# Designing a minibinder against a putative pre-16S rRNA nuclease

The target is a putative pre-16S rRNA nuclease from Caulobacter vibrioides.

Target sequence: MPVLDIEDFADALPQYAAVVGLDPGEKTIGVAVSDVTRTVASPLALIEKTKFSKDAEQLFKLMDSRGAVAIVIGLPMNMDGTEGVRCQSNRALGRNLLRLKPDLPITFWDERLSTAAVTRVLIDEHDISRKRRDEVVDKMAAGWILQGALERLRGL

Starting binder: NPASIEELELMIEEVKEVIKIAKELMEELEEEGMKSEEDRQFYNNLKEVSKFYKRQLKRLEKMLEEAKQ

Modelled complex:
């Protein structure tokens, strides 16, 4: 199954089920979740990357725990519309998830289309302060990305 | 079925935690001083994200109030 555009993604959703939003980073995947009416996104978890198969297992457990049936993956596009290395990584994540669950609805969300874009800068060499900043930033971004996609879905 | 009271309460706690952590990080940056452009940018991002999640909290609280009626 290919990754879906937003219209086909919307058509694949049941009337009442949550979706998750992903903000993949270098060392982590930020996860947000919607309510079952797909009205509001909230931050859910941070997955610390190890192996794809283990990372995917953690993601699927989180989805099952919240009744989420589909995935929105953020695309951190440059403002001029070009894609960098992170976008290619995020597209690869989508393909790898579909390899495990071929019927899983997955769409990408262009982060420029959110009502408020967040630019993050990693600040601080201290392990404790850096860990708190990473946790907050990854969770926050995932919720922002997911909320943008939810607003688009409502408009269809 | 619409969102349950339990689901909404869980989401409210998740949003509150992020707001709390963002506030604590902003206070730490204010106390230490913002010495680099990266510190200033991170502070501004925390401020905007905090505003966003405060709006989400109000939306969830309204949904919870309606679910209890």
């Amino acid at each position: 199954m290919p990754v879906l555009d937003i219209e086909d993604f919307a058509d694949a959703l049941p009337q009442y089920a949550a979706v998750v939003g992903l903000d993949p980073g270098e060392k982590t995947i930020g996860v947000a979740v919607s309510d079952v009416t797909r009205t509001v996104a909230s931050p859910l978890a941070l997955i610390e990357k190890t192996k794809f198969s283990k990372d995917a297992e953690q993601l699927f457990k989180l989805m099952d725990s919240r009744g989420a049936v589909a995935i929105v993956i953020g695309l951190p596009m440059n403002m001029d519309g070009t894609e960098g290395v992170r976008c290619q990584s995020n597209r690869a994540l989508g393909r790898n998830l579909l390899r495990l669950k071929p019927d899983l609805p997955i769409t990408f969300w262009d982060e420029r289309l959110s009502t408020a874009a967040v630019t993050r800068v990693l600040i601080d060499e201290h392990d404790i302060s850096r860990k708190r900043r990473d946790e907050v930033v990854d969770k926050m971004a995932a919720g922002w990305i997911l909320q943008g996609a939810l607003e688009r879905l409502r408009g269809l | 079925n619409p969102a349950s009271i339990e689901e909404l309460e869980l989401m409210i706690e998740e949003v509150k935690e992020v707001i709390k952590i963002a506030k604590e990080l902003m206070e730490e940056l204010e106390e230490e001083g913002m010495k680099s452009e990266e510190d200033r940018q991170f502070y501004n991002n925390l401020k905007e994200v905090s505003k966003f999640y405060k709006r989400q909290l109000k939306r969830l609280e309204k949904m919870l109030e309606e679910a209890k009626q």

Nothing here is measured: every structure and every effect on binding is a model's prediction.

## Variant 1

Problem: Could the binder changes N1W and V18M weaken the interaction with the target?

Solution: Unlikely; predicted binding stays similar. In the binder's opening loop, W1 settles against target Y16, which asparagine only grazes. In helix 1, M18 keeps valine's contacts with target P43 and M140 and also reaches K139. The added bulk brings no net gain, so the starting binder remains the working design.

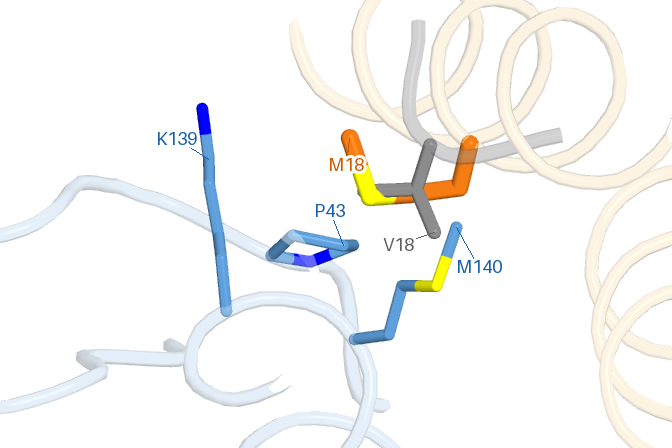
V18M beside target P43, K139 and M140, with the old side chain gray, the new one orange and target residues blue. The close-ups each come from a single predicted structure, whose polar contacts are dashed; only those that persist from model to model count as bonds in the text.

## Variant 2

Problem: How do E7K and E14H, both in helix 1, change affinity?

Solution: They are predicted to lower it sharply. K7 leaves target D35 and V36 for R66. H14 gives up a hydrogen bond to target S42 and a salt bridge to R66, meeting P43 and L44 instead. Removing two acids while placing lysine beside an arginine may be electrostatically costly, though neither change is tested alone.

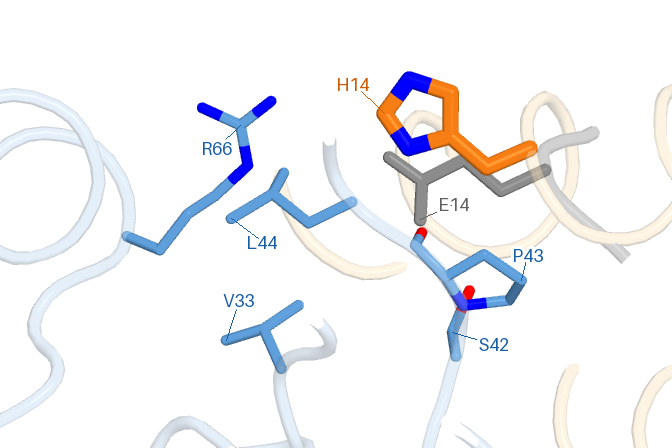
E14H among target S42, P43, L44 and R66.

## Variant 3

Problem: Explain what I21E and L25I, further along helix 1, do to binding.

Solution: They enhance predicted binding. E21 still rests on target V136, and its carboxylate adds a salt bridge to K139 that isoleucine cannot make. I25 retains leucine's contacts with target R133 and V136. Nearby, binder A22 meets target M140, while binder E28 and L29 engage R133. Charge pairing and a closer fit may both contribute, and both changes enter the working design.

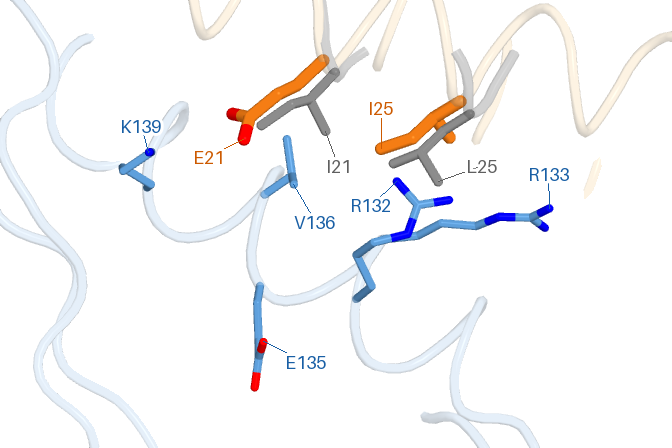
I21E and L25I near target R133, V136 and K139.

## Variant 4

Problem: What are A22S and F52Y likely to do to binding?

Solution: They are expected to diminish it. S22 still touches target M140, but brings a polar hydroxyl to a greasy neighbor. In helix 2, Y52 keeps target W144 and Q147 but loses G143. Either hydroxyl could be unwelcome in these close quarters, and neither change is kept.

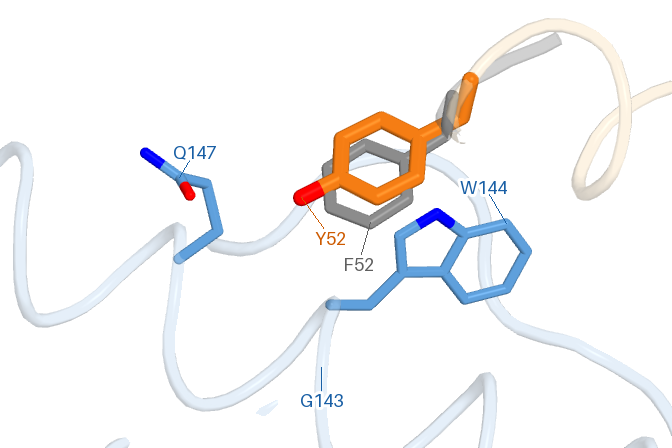
F52Y with target G143, W144 and Q147.

## Variant 5

Problem: Consider E14Q and I25L. Do they raise, lower or preserve binding?

Solution: They roughly preserve it in the model. Neutral Q14 trades the bonds to target S42 and R66 for contact with P43, suggesting those bonds are dispensable. The restored L25 touches target R132 as well as R133 and V136, while binder A22, E28 and L29 lose their recently gained contacts. This hints that E21 matters more than I25 in variant 3. The working design stands.

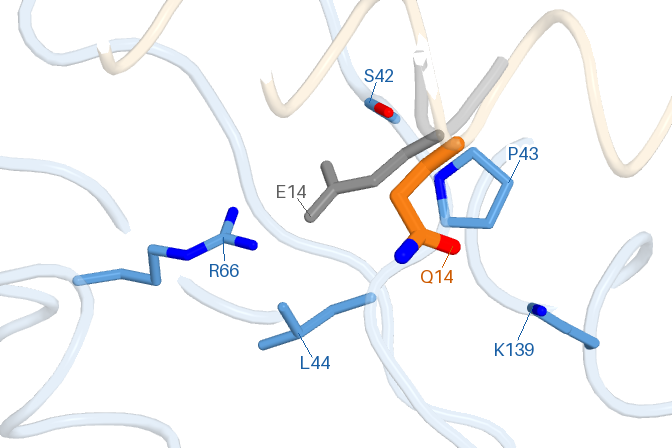
E14Q near target S42, P43 and R66.

## Variant 6

Problem: Could L29A and F52I weaken the interaction?

Solution: Yes, the prediction is weaker binding. The short A29 no longer reaches target R133. I52 leaves target G143, W144 and Q147 and touches only A116. Since variant 5 loses the L29 contact without evident harm, removal of the broad aromatic ring at 52 is the likelier cause. Both changes are dropped.

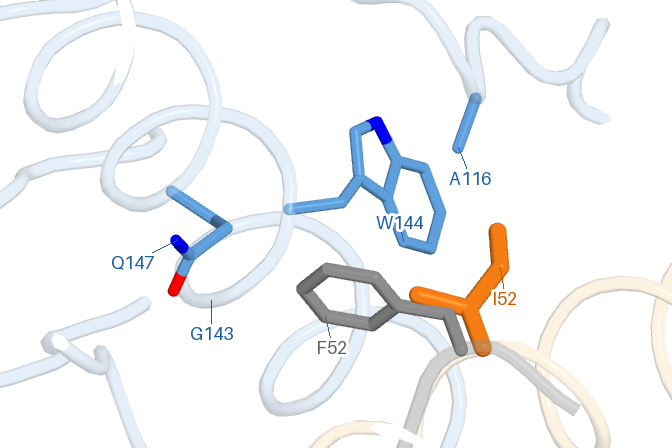
F52I with target A116, G143, W144 and Q147.

## Variant 7

Problem: How do A3V, in the opening loop, and F42Y, in helix 2, change affinity?

Solution: Predicted affinity hardly moves. V3 lies against target V36 and T37, which alanine only brushes. Y42 keeps the ring's contacts with target R133 and V137 and adds a hydrogen bond to the R133 backbone. That bond may merely repay the cost of taking a hydroxyl out of water. Neither change is adopted.

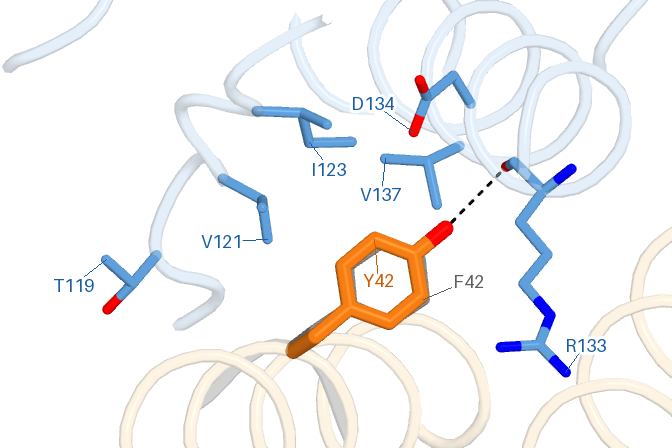
F42Y near target I123, R133 and V137.

## Variant 8

Problem: Explain what E7N and F42L do to binding.

Solution: They leave computed binding about the same. N7 exchanges target D35 and V36 for a hydrogen bond to the R66 backbone. The smaller L42 holds target R133 but loses V137. Position 42 apparently tolerates several bulky side chains, aromatic or not. The working design keeps E7 and F42.

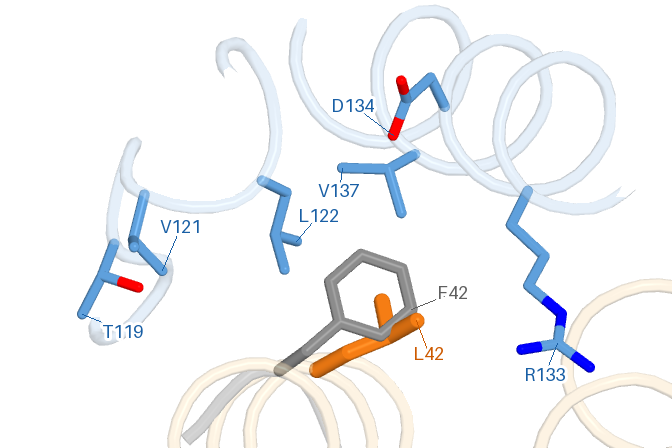
F42L near target V121, R133 and V137.

## Variant 9

Problem: What are E7F and L29M likely to do to binding?

Solution: Very little, the model predicts. F7 loses glutamate's hydrogen bond to the target V36 backbone and spreads its ring over A18, V33, V36 and R66. M29 only skims target R133, where leucine sits firmly. New nonpolar contact may offset what is lost, and the working design is unchanged.

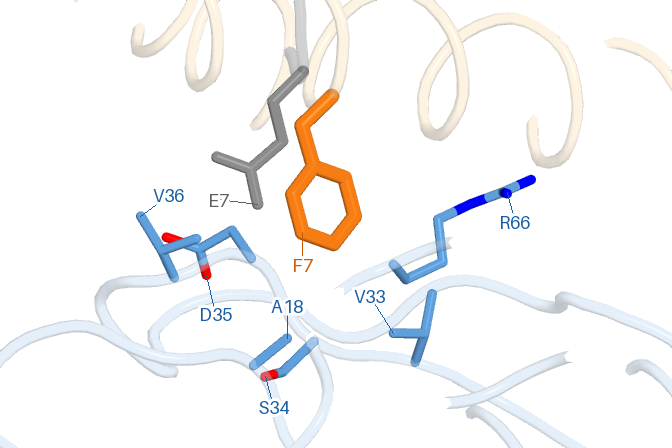
E7F among target A18, V33, V36 and R66.

## Variant 10

Problem: Consider E14D and V15K, neighbors in helix 1. Do they raise, lower or preserve binding?

Solution: They greatly lower predicted binding. The shorter D14 keeps the salt bridge to target R66 but loses S42. K15 hydrogen-bonds to target S42 and the A41 backbone, where valine simply rests on S42. Meanwhile binder Q56 loses its hydrogen bonds to target A41 and Q147, and binder F52 loses target G143. A long, charged residue at 15 plausibly disturbs the neighboring helix, so the new bonds come at a price.

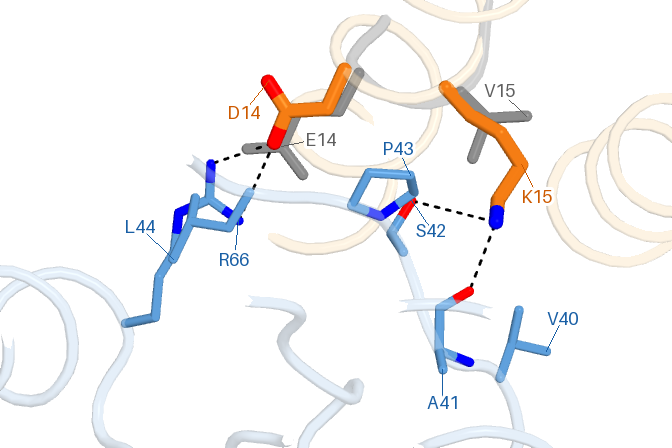
E14D and V15K with target A41, S42 and R66.

## Variant 11

Problem: Could V18Y and E28D weaken the interaction?

Solution: Yes, they are expected to weaken it. Y18 adds target K139 to valine's P43 and M140, but binder M11 loses target S34, and binder E14 and V15 lose S42. The shorter D28 forfeits salt bridges to target R132 and R133. A rigid ring may crowd a site that accepts flexible methionine, or the lost charge pairs may be responsible. Neither change is retained.

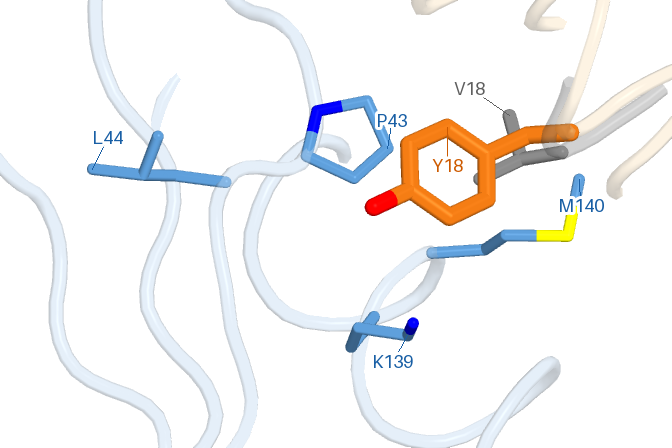
V18Y beside target P43, K139 and M140.

## Variant 12

Problem: How do E38F and V49L, both in helix 2, change affinity?

Solution: They raise predicted affinity. Glutamate at 38 scarcely reaches target V121, whereas F38 lies against L122, H126 and R130. Leucine, one carbon larger than valine, keeps target M140 and extends to A116 and W144. Both changes plausibly bury more nonpolar surface, though their shares cannot be separated. Both join the working design.

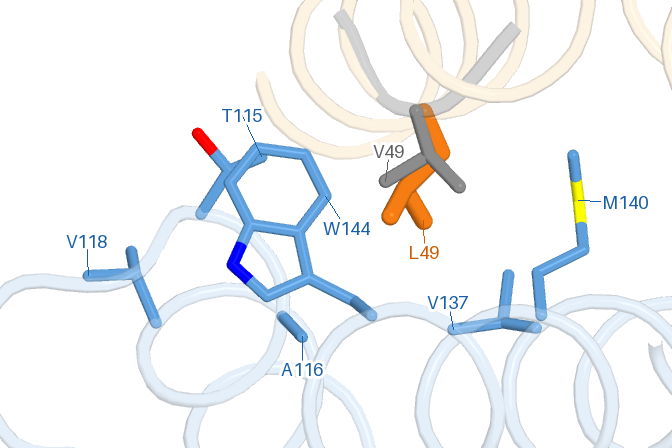
V49L among target A116, M140 and W144.

## Variant 13

Problem: Explain what Q56E and M63F, late in helix 2, do to binding.

Solution: They impair modelled binding. E56 still touches target V40 and Q147 but loses the hydrogen bonds to Q147 and the A41 backbone. Glutamine's amide can donate hydrogen bonds, while a carboxylate only accepts them. F63 meets target T39 and V40 just as methionine does, so suspicion falls mainly on Q56E. The pair is set aside.

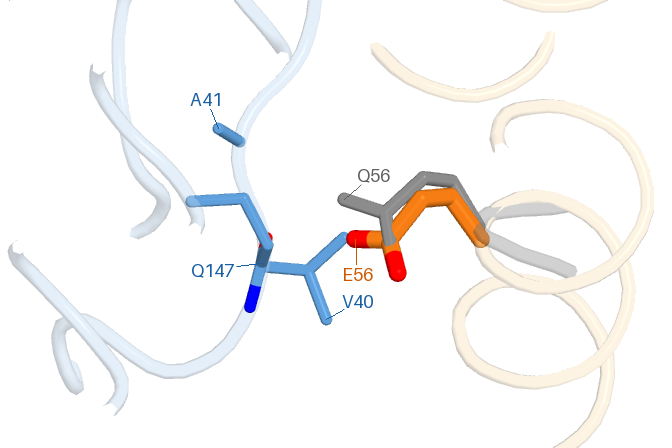
Q56E with target V40, A41 and Q147.

## Variant 14

Problem: What are E14N and R59H likely to do to binding?

Solution: Next to nothing, by prediction. N14 replaces the bonds to target S42 and R66 with a hydrogen bond to the P43 backbone. In helix 2, H59 stays on target V40 but loses arginine's salt bridge to E151. Neither charge pair seems essential, perhaps because water competes for such groups. The working design stays as it is.

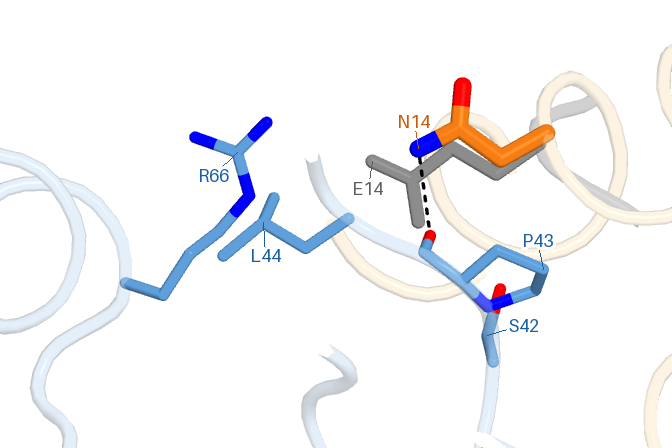
E14N near target S42, P43 and R66.

## Variant 15

Problem: Consider V15N and L60F. Do they raise, lower or preserve binding?

Solution: They lower it in the model. N15 turns valine's contact with target S42 into a hydrogen bond, and F60, in helix 2, reaches beyond target V40 to A41 and S42. These apparent gains do not explain the result; burying a polar amide or squeezing in a ring might. Both changes are discarded.

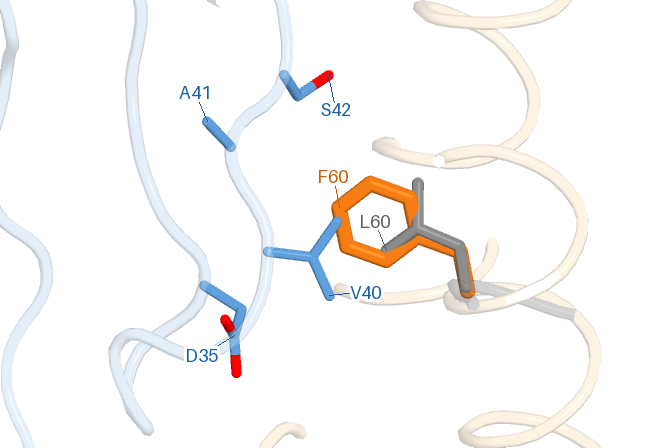
L60F beside target V40, A41 and S42.

## Variant 16

Problem: Could V15A and A22T weaken the interaction?

Solution: Yes, computed binding weakens. A15 largely withdraws from target S42. T22 stays on target M140, but adds a hydroxyl and a branched shape less suited to a helix than alanine. A gap at 15 or a poor fit at 22 could account for the loss, and the working design keeps V15 and A22.

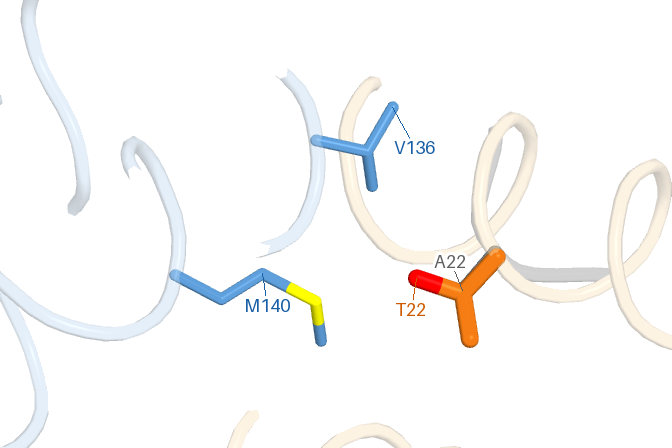
A22T with target V136 and M140.

## Variant 17

Problem: How do Q41D and N45M, both in helix 2, change affinity?

Solution: They are predicted to raise it. D41 gives up glutamine's contact with target L122 and hardly engages the target. M45 trades asparagine's contacts with target T115 and T119, including a hydrogen bond, for R120, V121 and V137. Binder F38 shifts from target L122 and H126 to V121, while binder L46 gains target V137 and binder E48 gains target V118. Methionine probably suits these valines better than an amide does, although D41 may contribute. Both changes are carried forward.

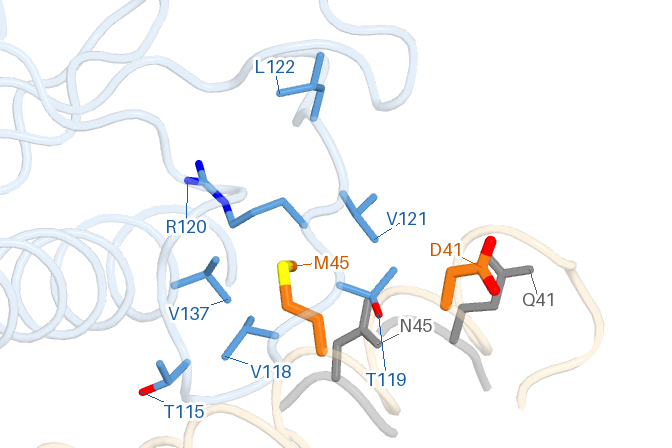
N45M and Q41D near target T119, R120, V121, L122 and V137.

## What this target wants

Variant 17 is the best design overall, predicted to bind far better than the start. It carries I21E, L25I, E38F, Q41D, N45M and V49L.

Final binder: NPASIEELELMIEEVKEVIKEAKEIMEELEEEGMKSEFDRDFYNMLKELSKFYKRQLKRLEKMLEEAKQ

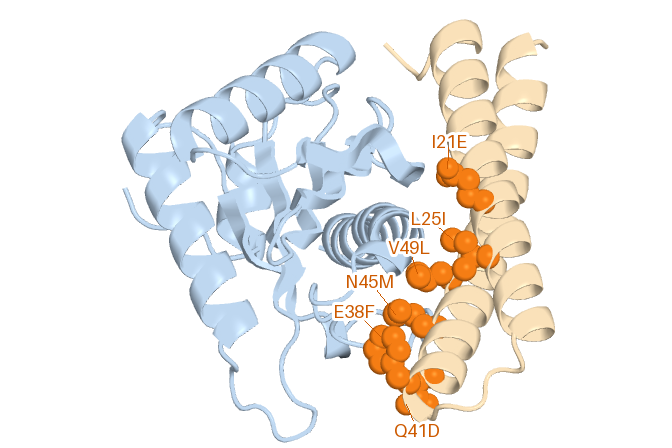
The final complex, with the target pale blue, the binder pale orange and side chains that differ from the start as orange spheres.

On binder helix 2, the predictions favor a run of large nonpolar side chains: F38 and M45 around target V121, a bulky residue at 42 against target R133, L49 on target M140 and W144, and F52 over target G143 and W144. Beyond these, they favor an amide at 56, bonded to target A41 and Q147.

On helix 1, they favor compact nonpolar residues, with V15 at target S42 and V18 and A22 at target M140. Glutamates at 21 and 28 complement target K139, R132 and R133. Binder positions 7, 14 and 59 accept some substitutions, and extra contact from the opening loop brings no evident benefit.

Because the changes come in pairs, the warnings are inferences. The predictions argue against lysine at 7 combined with histidine at 14, a charged, polar or undersized residue at 15, hydroxyls at 22, and tyrosine at 18 combined with a shortened acid at 28. They also disfavor tyrosine or isoleucine at 52, a carboxylate at 56 and possibly a ring at 60.